Fitting an antibody to a mixed surface on a nucleotidyltransferase domain

How does an antibody grip a surface that mixes charges of both signs with amides and patches of hydrocarbon? Each polar group it covers gives up water and needs a new partner, while each nonpolar patch needs a side chain of matching shape. Such a site lies on the target here, a nucleotidyltransferase domain-containing protein from Gammaproteobacteria. All the structures and binding outcomes that follow come from a model, and none from measurement.

The target sequence is: MLRKVFQQYPEIERVKLYGSRAKGTYNERSDIDLVAYGEQINRDIIAAVLLDLDDSDIPYQIDLQNYHDLKNRNLVDHIDRVGIEIFHRSTD

The starting antibody Fv is: VH: EVQLQQSGPELVKPGASVKMSCKASGYSFKDRFSHWVKQKPGQGLEWIGYINLVVRLIKYNEKFKGKATLTSDKSSSTAYMELSSLASEDSAVYYCARQKGVEFLYYWGQGTLVTVSA VL: NIMMTQSPSSLAVSAGEKVTMSCKSSQSLAIIGDNDNSLAWYQQKPGQSPKLLIYWASNRASGVPDRFTGSGSGTDFTLTISSVQAEDLAVYYCHQNYRYYTFGGGTKLEIK

Antibody residues are marked VH or VL and numbered sequentially along each chain, without a standard antibody scheme. Unmarked residues belong to the target. In the starting model, VL and CDR-H3 meet the helix running from Arg3 to Gln8, CDR-H1 and CDR-H2 reach a second helix around Leu51, and CDR-L3 lies by Pro10 and Arg89. Each round tests one mutation against the working design, the best so far, and only an improvement is carried forward.

What does VH Lys30Arg do to the starting design? Predicted affinity stays about level, so the lysine remains. In CDR-H1, both side chains rest against Asp55 on the second helix. Each is long and positively charged, and the broader guanidinium group of arginine finds no additional partner.

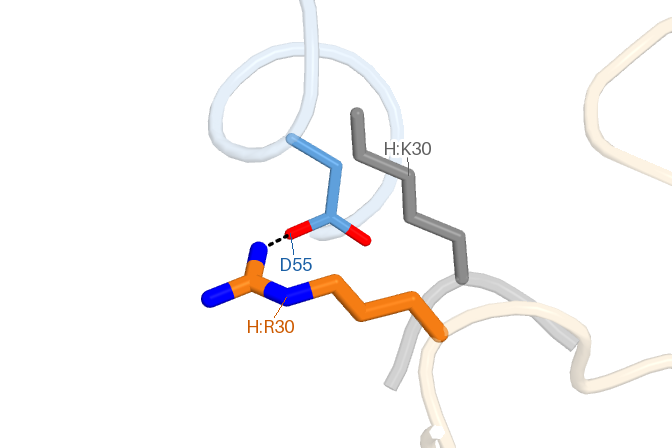
VH Lys30Arg beside Asp55, with the old side chain gray, the new one orange and target residues blue, as in every close-up. Each close-up shows one of several predicted models, with close polar atoms joined by dashes; a bond that most other predictions lack is treated as absent in the text.

How does VH Val102Gly fare? It is predicted to destabilize the complex severely and is discarded. This CDR-H3 valine packs against Lys4 and Val5 on the first helix, and without it the model cannot place the antibody reliably. Glycine removes the nonpolar side chain and loosens the loop, and either effect could contribute.

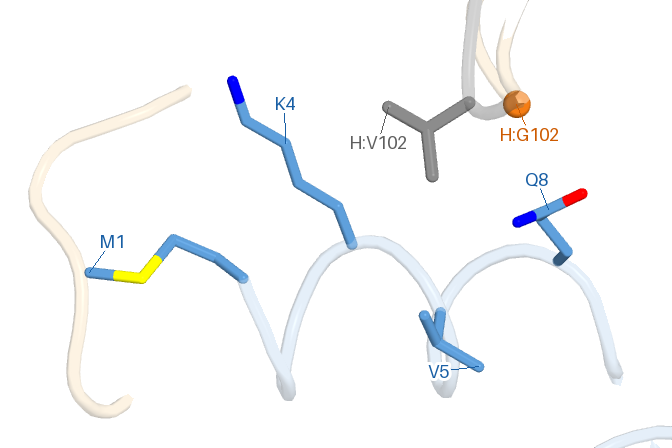
VH Val102Gly with Met1, Lys4, Val5 and Gln8.

What follows from VL Arg99Ser? The variant is neither superior nor inferior by the score, and arginine stays. From CDR-L3, the arginine hydrogen bonds to the Pro10 backbone and forms a salt bridge with Glu13, but also sits near the like charge of Arg89. Serine makes no lasting contact, and VL Trp56, Tyr98 and Tyr100 each lose some packing. Relief from repulsion may offset these losses, or the contacts may be worth little.

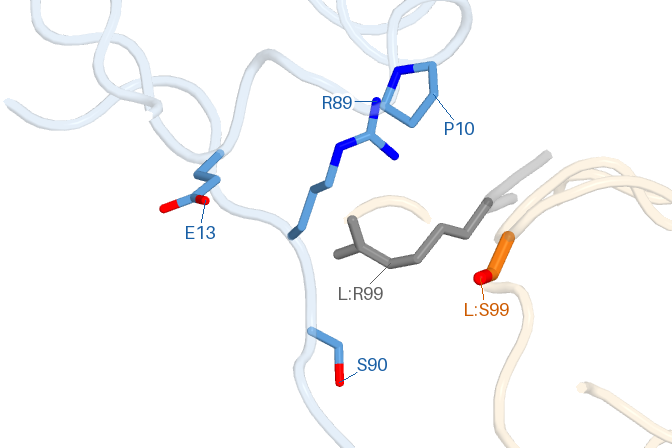
VL Arg99Ser with Pro10, Glu13, Arg89 and Ser90.

What is the effect of VH Arg56Lys? Predicted affinity hardly moves, and the mutation is left behind. The CDR-H2 arginine only grazes Asp44, and lysine has no consistent partner. Exchanging one positive side chain for another at the rim probably leaves little to gain or lose.

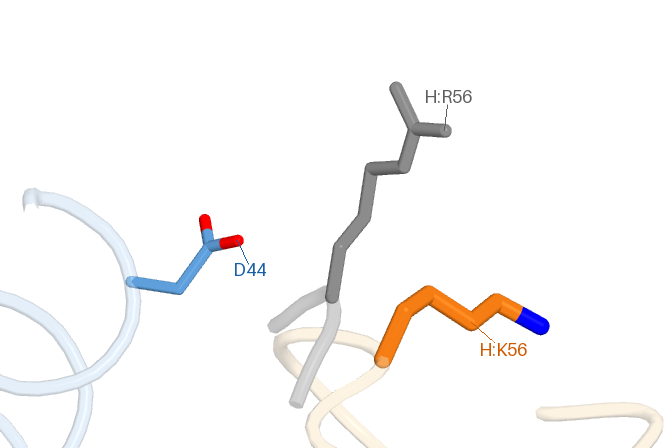
VH Arg56Lys near Asp44.

What happens with VH Val102Pro? This variant is inferior by the score and is rejected. Valine's packing on Lys4 and Val5 gives way to an uncertain binding arrangement. The penalty is smaller than with glycine, perhaps because proline keeps some hydrocarbon, although its ring constrains the backbone and cannot reproduce valine's branched shape.

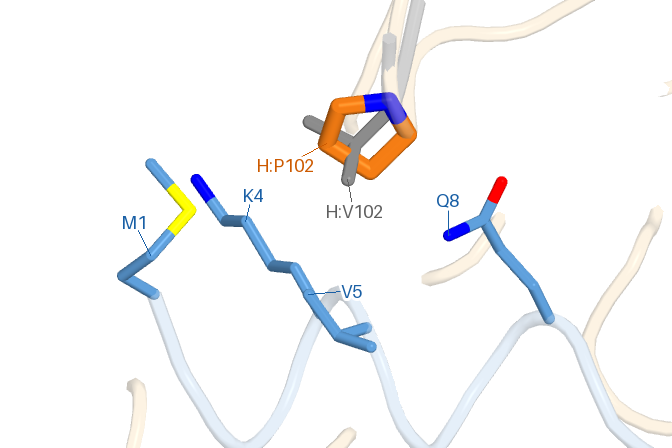
VH Val102Pro with Met1, Lys4, Val5 and Gln8.

How does the complex respond to VH Glu103Gly? Predicted affinity rises, and this variant becomes the working design. The CDR-H3 glutamate has no stable contact with the target, whereas the glycine backbone hydrogen bonds to Gln8. Removing an unpartnered side chain plausibly lets the main chain approach the helix, and glycine can adopt backbone angles that other residues resist.

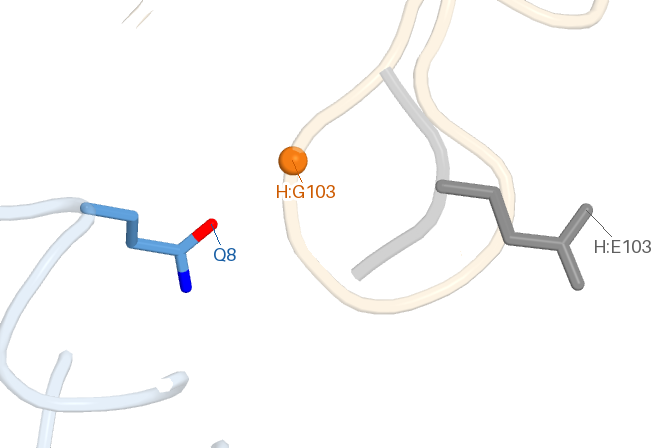
VH Glu103Gly with Gln8, the old binder superimposed on the new pose.

With VH Gly103 in place, what does VL Ile31Tyr do? Predicted affinity falls steeply, so isoleucine is retained. In CDR-L1 it packs against Arg3 and Gln7, whose side chains offer hydrocarbon stems beneath their polar tips. The tyrosine variant yields no dependable model of the complex. A likely explanation is that a long, rigid ring cannot fit the space that isoleucine fills.

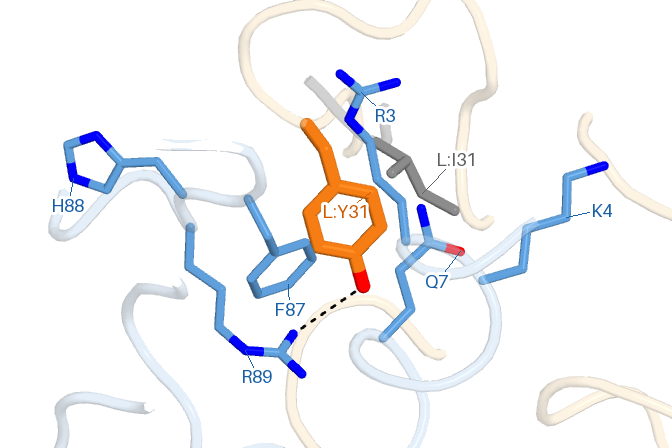
VL Ile31Tyr with Arg3, Lys4, Gln7, Phe87, His88 and Arg89.

Where does VL Gly33Ile lead? The result is far inferior by the score and is dropped. This CDR-L1 glycine just brushes Arg3, and with isoleucine the antibody's position becomes uncertain. So light a contact cannot explain the loss. More likely, the loop needs glycine's backbone freedom or lacks room for a branched side chain.

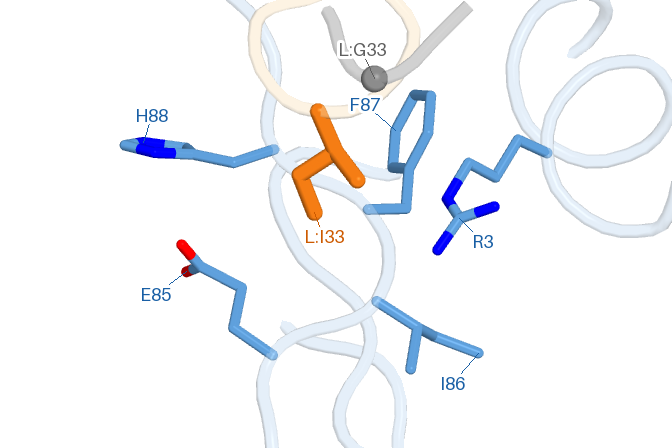
VL Gly33Ile with Arg3, Glu85, Ile86, Phe87 and His88.

What about VL Gly33Gln at the same position? It is predicted to destabilize the complex, though less than isoleucine, and glycine stays. The faint contact with Arg3 again gives way to an unreliable pose. Glutamine is flexible and unbranched near the backbone, which may soften the penalty. Since polar and nonpolar replacements both lose, space or loop shape seems the common cause.

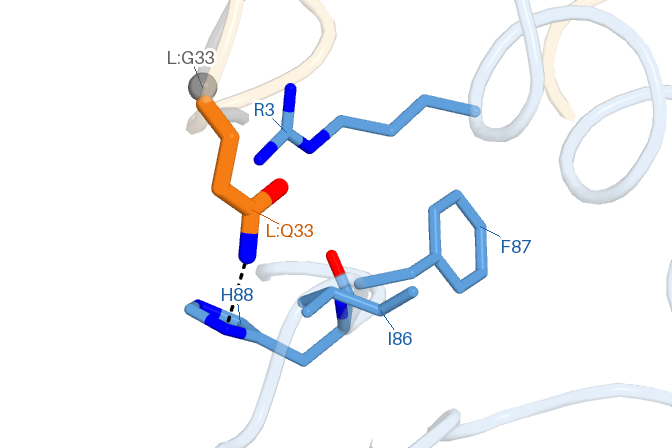
VL Gly33Gln with Arg3, Ile86, Phe87 and His88.

How does VL Tyr100Trp compare? The two designs are about even by the score, and tyrosine is kept. Either CDR-L3 ring lies against Pro10, in the loop after the first helix. Aromatic faces pair well with proline rings, and tyrosine apparently supplies as much surface as this contact can use.

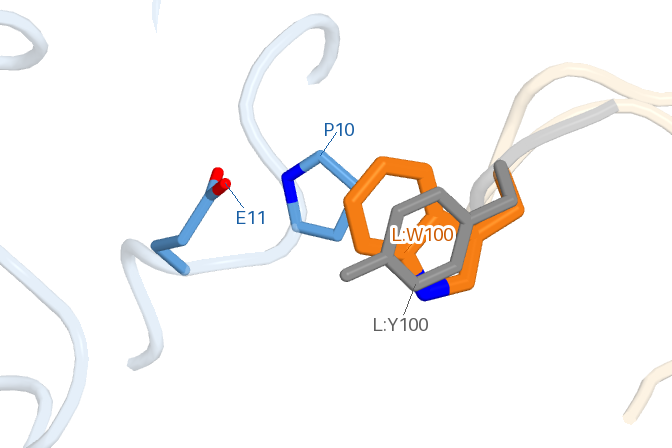
VL Tyr100Trp with Pro10 and Glu11.

What comes of VL Trp56Glu? Predicted affinity falls sharply, and the mutation is discarded. The CDR-L2 tryptophan packs against Lys4, offering a broad, electron-rich face that suits both the hydrocarbon stem and the charge of lysine. Glutamate could in principle form a salt bridge, but the model finds no convincing arrangement. Opposite charge appears to be a poor substitute for the ring.

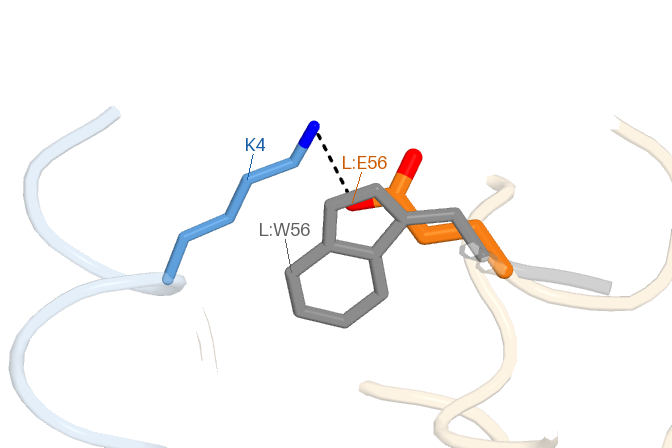
VL Trp56Glu beside Lys4.

What does VH Asn52Thr change? It is predicted to leave the complex about as stable, and it is not adopted. Neither residue at this CDR-H2 position holds a contact with the target. Nearby, VH Phe33 gains packing on Gln8, and VH Val55 and Leu57 on Asp44, while VH Arg32 loses its packing on Leu51. Contacts shift without an evident net benefit.

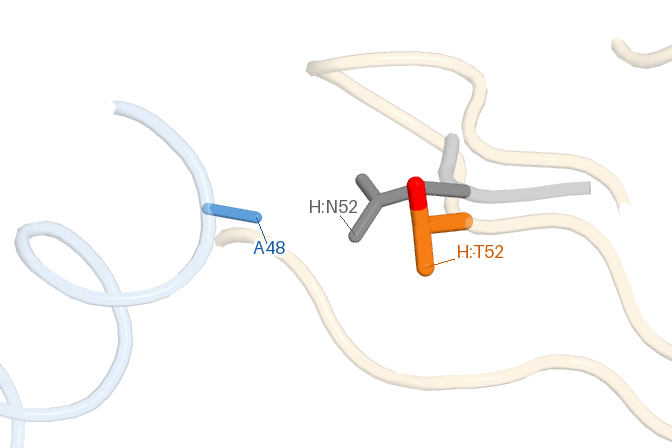
VH Asn52Thr near Ala48.

How does VL Tyr98Leu perform? Leucine is inferior by the score, so tyrosine remains. The CDR-L3 tyrosine packs on Gln7, hydrogen bonds to the Ser90 backbone, and uses its own backbone to bond with Gln7 and Arg89. Leucine keeps only the bond to Arg89. VL Arg99 also loses its bond to Pro10, and a new one between VL Gln27 and Asp92 does not make up the difference. The position seems to benefit from both a ring and a hydroxyl, though this mutation cannot separate the two.

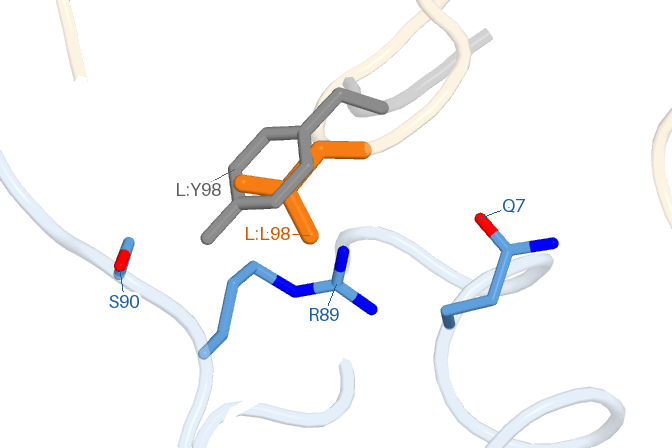
VL Tyr98Leu with Gln7, Arg89 and Ser90.

What is the outcome of VL Asn97His? It is predicted to stabilize the complex and joins VH Gly103 in the working design. The CDR-L3 asparagine only skims Gln7, and histidine has no persistent target contact. Elsewhere, VL Ile31 gains packing on Lys4, while VL Arg99 loses its hydrogen bond to the Pro10 backbone. These contacts do not clearly explain the gain, which may come from how the neighboring loops are supported.

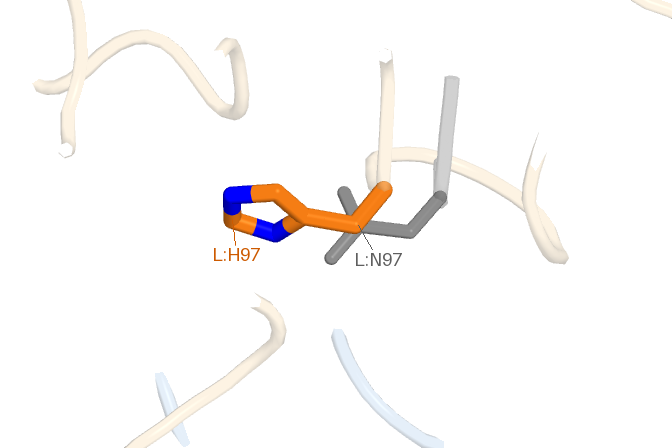
VL Asn97His, with no target residue close enough to be drawn.

On this background, what does VH Val102Asp do? Predicted affinity falls a long way, and valine stays. It now packs on Lys4 and Gln8, whereas the aspartate variant cannot be positioned with confidence. Aspartate is close to valine in size, but burying a carboxylate is costly, and the nearby lysine does not appear to compensate. Together with glycine and proline, this suggests a need for a nonpolar side chain of the proper shape.

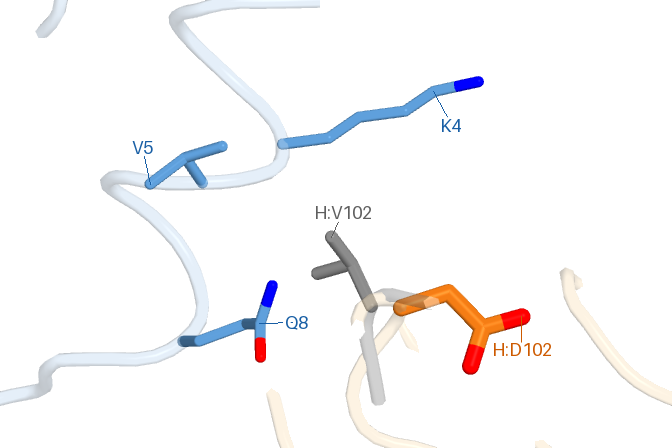
VH Val102Asp with Lys4, Val5 and Gln8.

How does VH Gln99Arg turn out? The variant is superior by the score and becomes the working design. The CDR-H3 glutamine hydrogen bonds to Gln8. Arginine keeps that bond and adds a salt bridge with Asp52, so one side chain links both helices, which probably accounts for the gain. There are costs: VH Arg32 gives up its own bridge to Asp52, VH Val55 loses its packing on Ala48, and VH Arg56 comes near the like charge of Arg43.

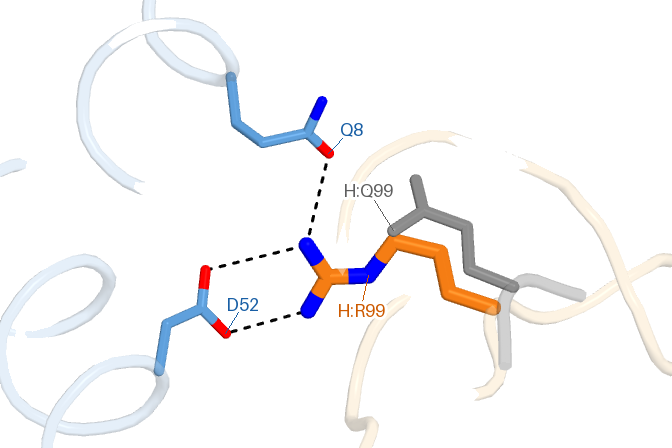
VH Gln99Arg with Gln8 and Asp52.

What difference does VH Leu105Phe make? Predicted affinity is essentially unchanged, and leucine is kept. Neither side chain at this CDR-H3 position engages the target steadily, so the added ring has no evident partner there. VH Leu57 loses its packing on Tyr9 and VH Arg99 its hydrogen bond to Gln8, a reminder that a modelled contact can vanish at little apparent cost.

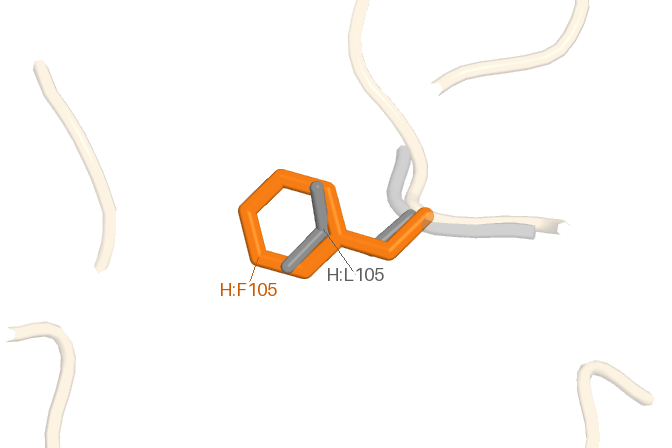
VH Leu105Phe, with no target residue near enough to be drawn.

What results from VH Gly103Lys? It is predicted to destabilize the complex greatly and is rejected. The backbone hydrogen bond to Gln8 disappears, and lysine forms no lasting contact in its place. Packing is also lost between VH Val102 and Gln8, VH Leu57 and Tyr9, and VH Lys30 and Asp55. VH Arg99, VL Trp56 and VL Tyr98 gain contacts without rescuing the result. Since glycine outperforms both glutamate and lysine, the absence of a long side chain probably matters more than the sign of its charge.

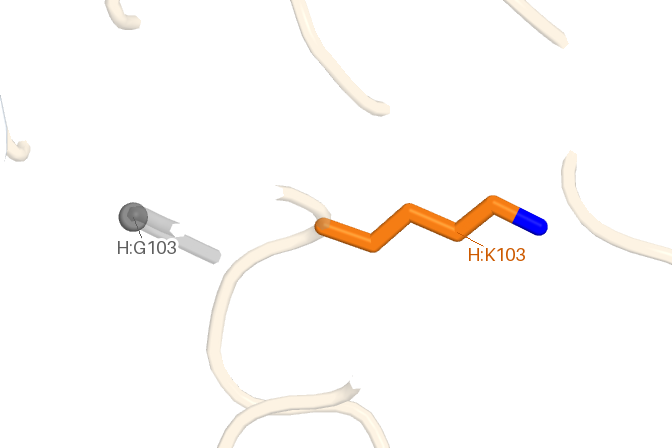
VH Gly103Lys, the old binder superimposed on the new pose, with no target residue close enough to be drawn.

The best design overall carries VH Glu103Gly, VL Asn97His and VH Gln99Arg. It is far superior to the starting design by the score, although its predicted interface is only moderately confident.

Its sequences are: VH: EVQLQQSGPELVKPGASVKMSCKASGYSFKDRFSHWVKQKPGQGLEWIGYINLVVRLIKYNEKFKGKATLTSDKSSSTAYMELSSLASEDSAVYYCARRKGVGFLYYWGQGTLVTVSA VL: NIMMTQSPSSLAVSAGEKVTMSCKSSQSLAIIGDNDNSLAWYQQKPGQSPKLLIYWASNRASGVPDRFTGSGSGTDFTLTISSVQAEDLAVYYCHQHYRYYTFGGGTKLEIK

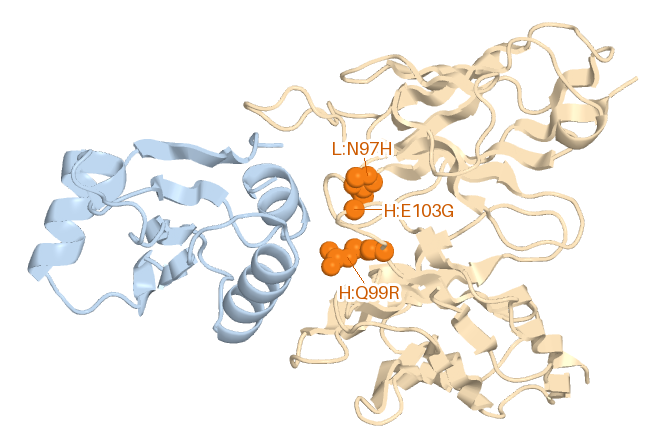
The whole final complex, with the target pale blue, the binder pale orange and the side chains that differ from the start as orange spheres.

What, then, does this target want from a binder? The predictions favor close packing along the first helix: a branched nonpolar VH Val102 against Lys4, Val5 and Gln8, an aliphatic VL Ile31 against Arg3, Lys4 and Gln7, and an aromatic VL Trp56 against Lys4. They favor VL Tyr98 for packing and hydrogen bonding around Gln7 and Ser90, and a long, positive VH Arg99 to connect Gln8 with Asp52. Glycine is preferred at VH 103 and VL 33, and histidine over asparagine at VL 97, for reasons that remain unclear.

Salt bridges from VL Asp34 to Arg3, VL Asp36 to Lys4, VH Arg32 to Asp55 and VH Lys59 to Glu11 surround this core in the model, but those positions are untested. Either tyrosine or tryptophan serves at VL 100, and the substitutions tried at VH 30, 52, 56 and 105 and at VL 99 make little predicted difference.

The predictions argue against putting bulky side chains at the two glycines, replacing VL Ile31 with tyrosine, or stripping the side chain from VH 102 or swapping it for proline. They also argue against trading aromatic or nonpolar packing for an acid merely because Lys4 is close by.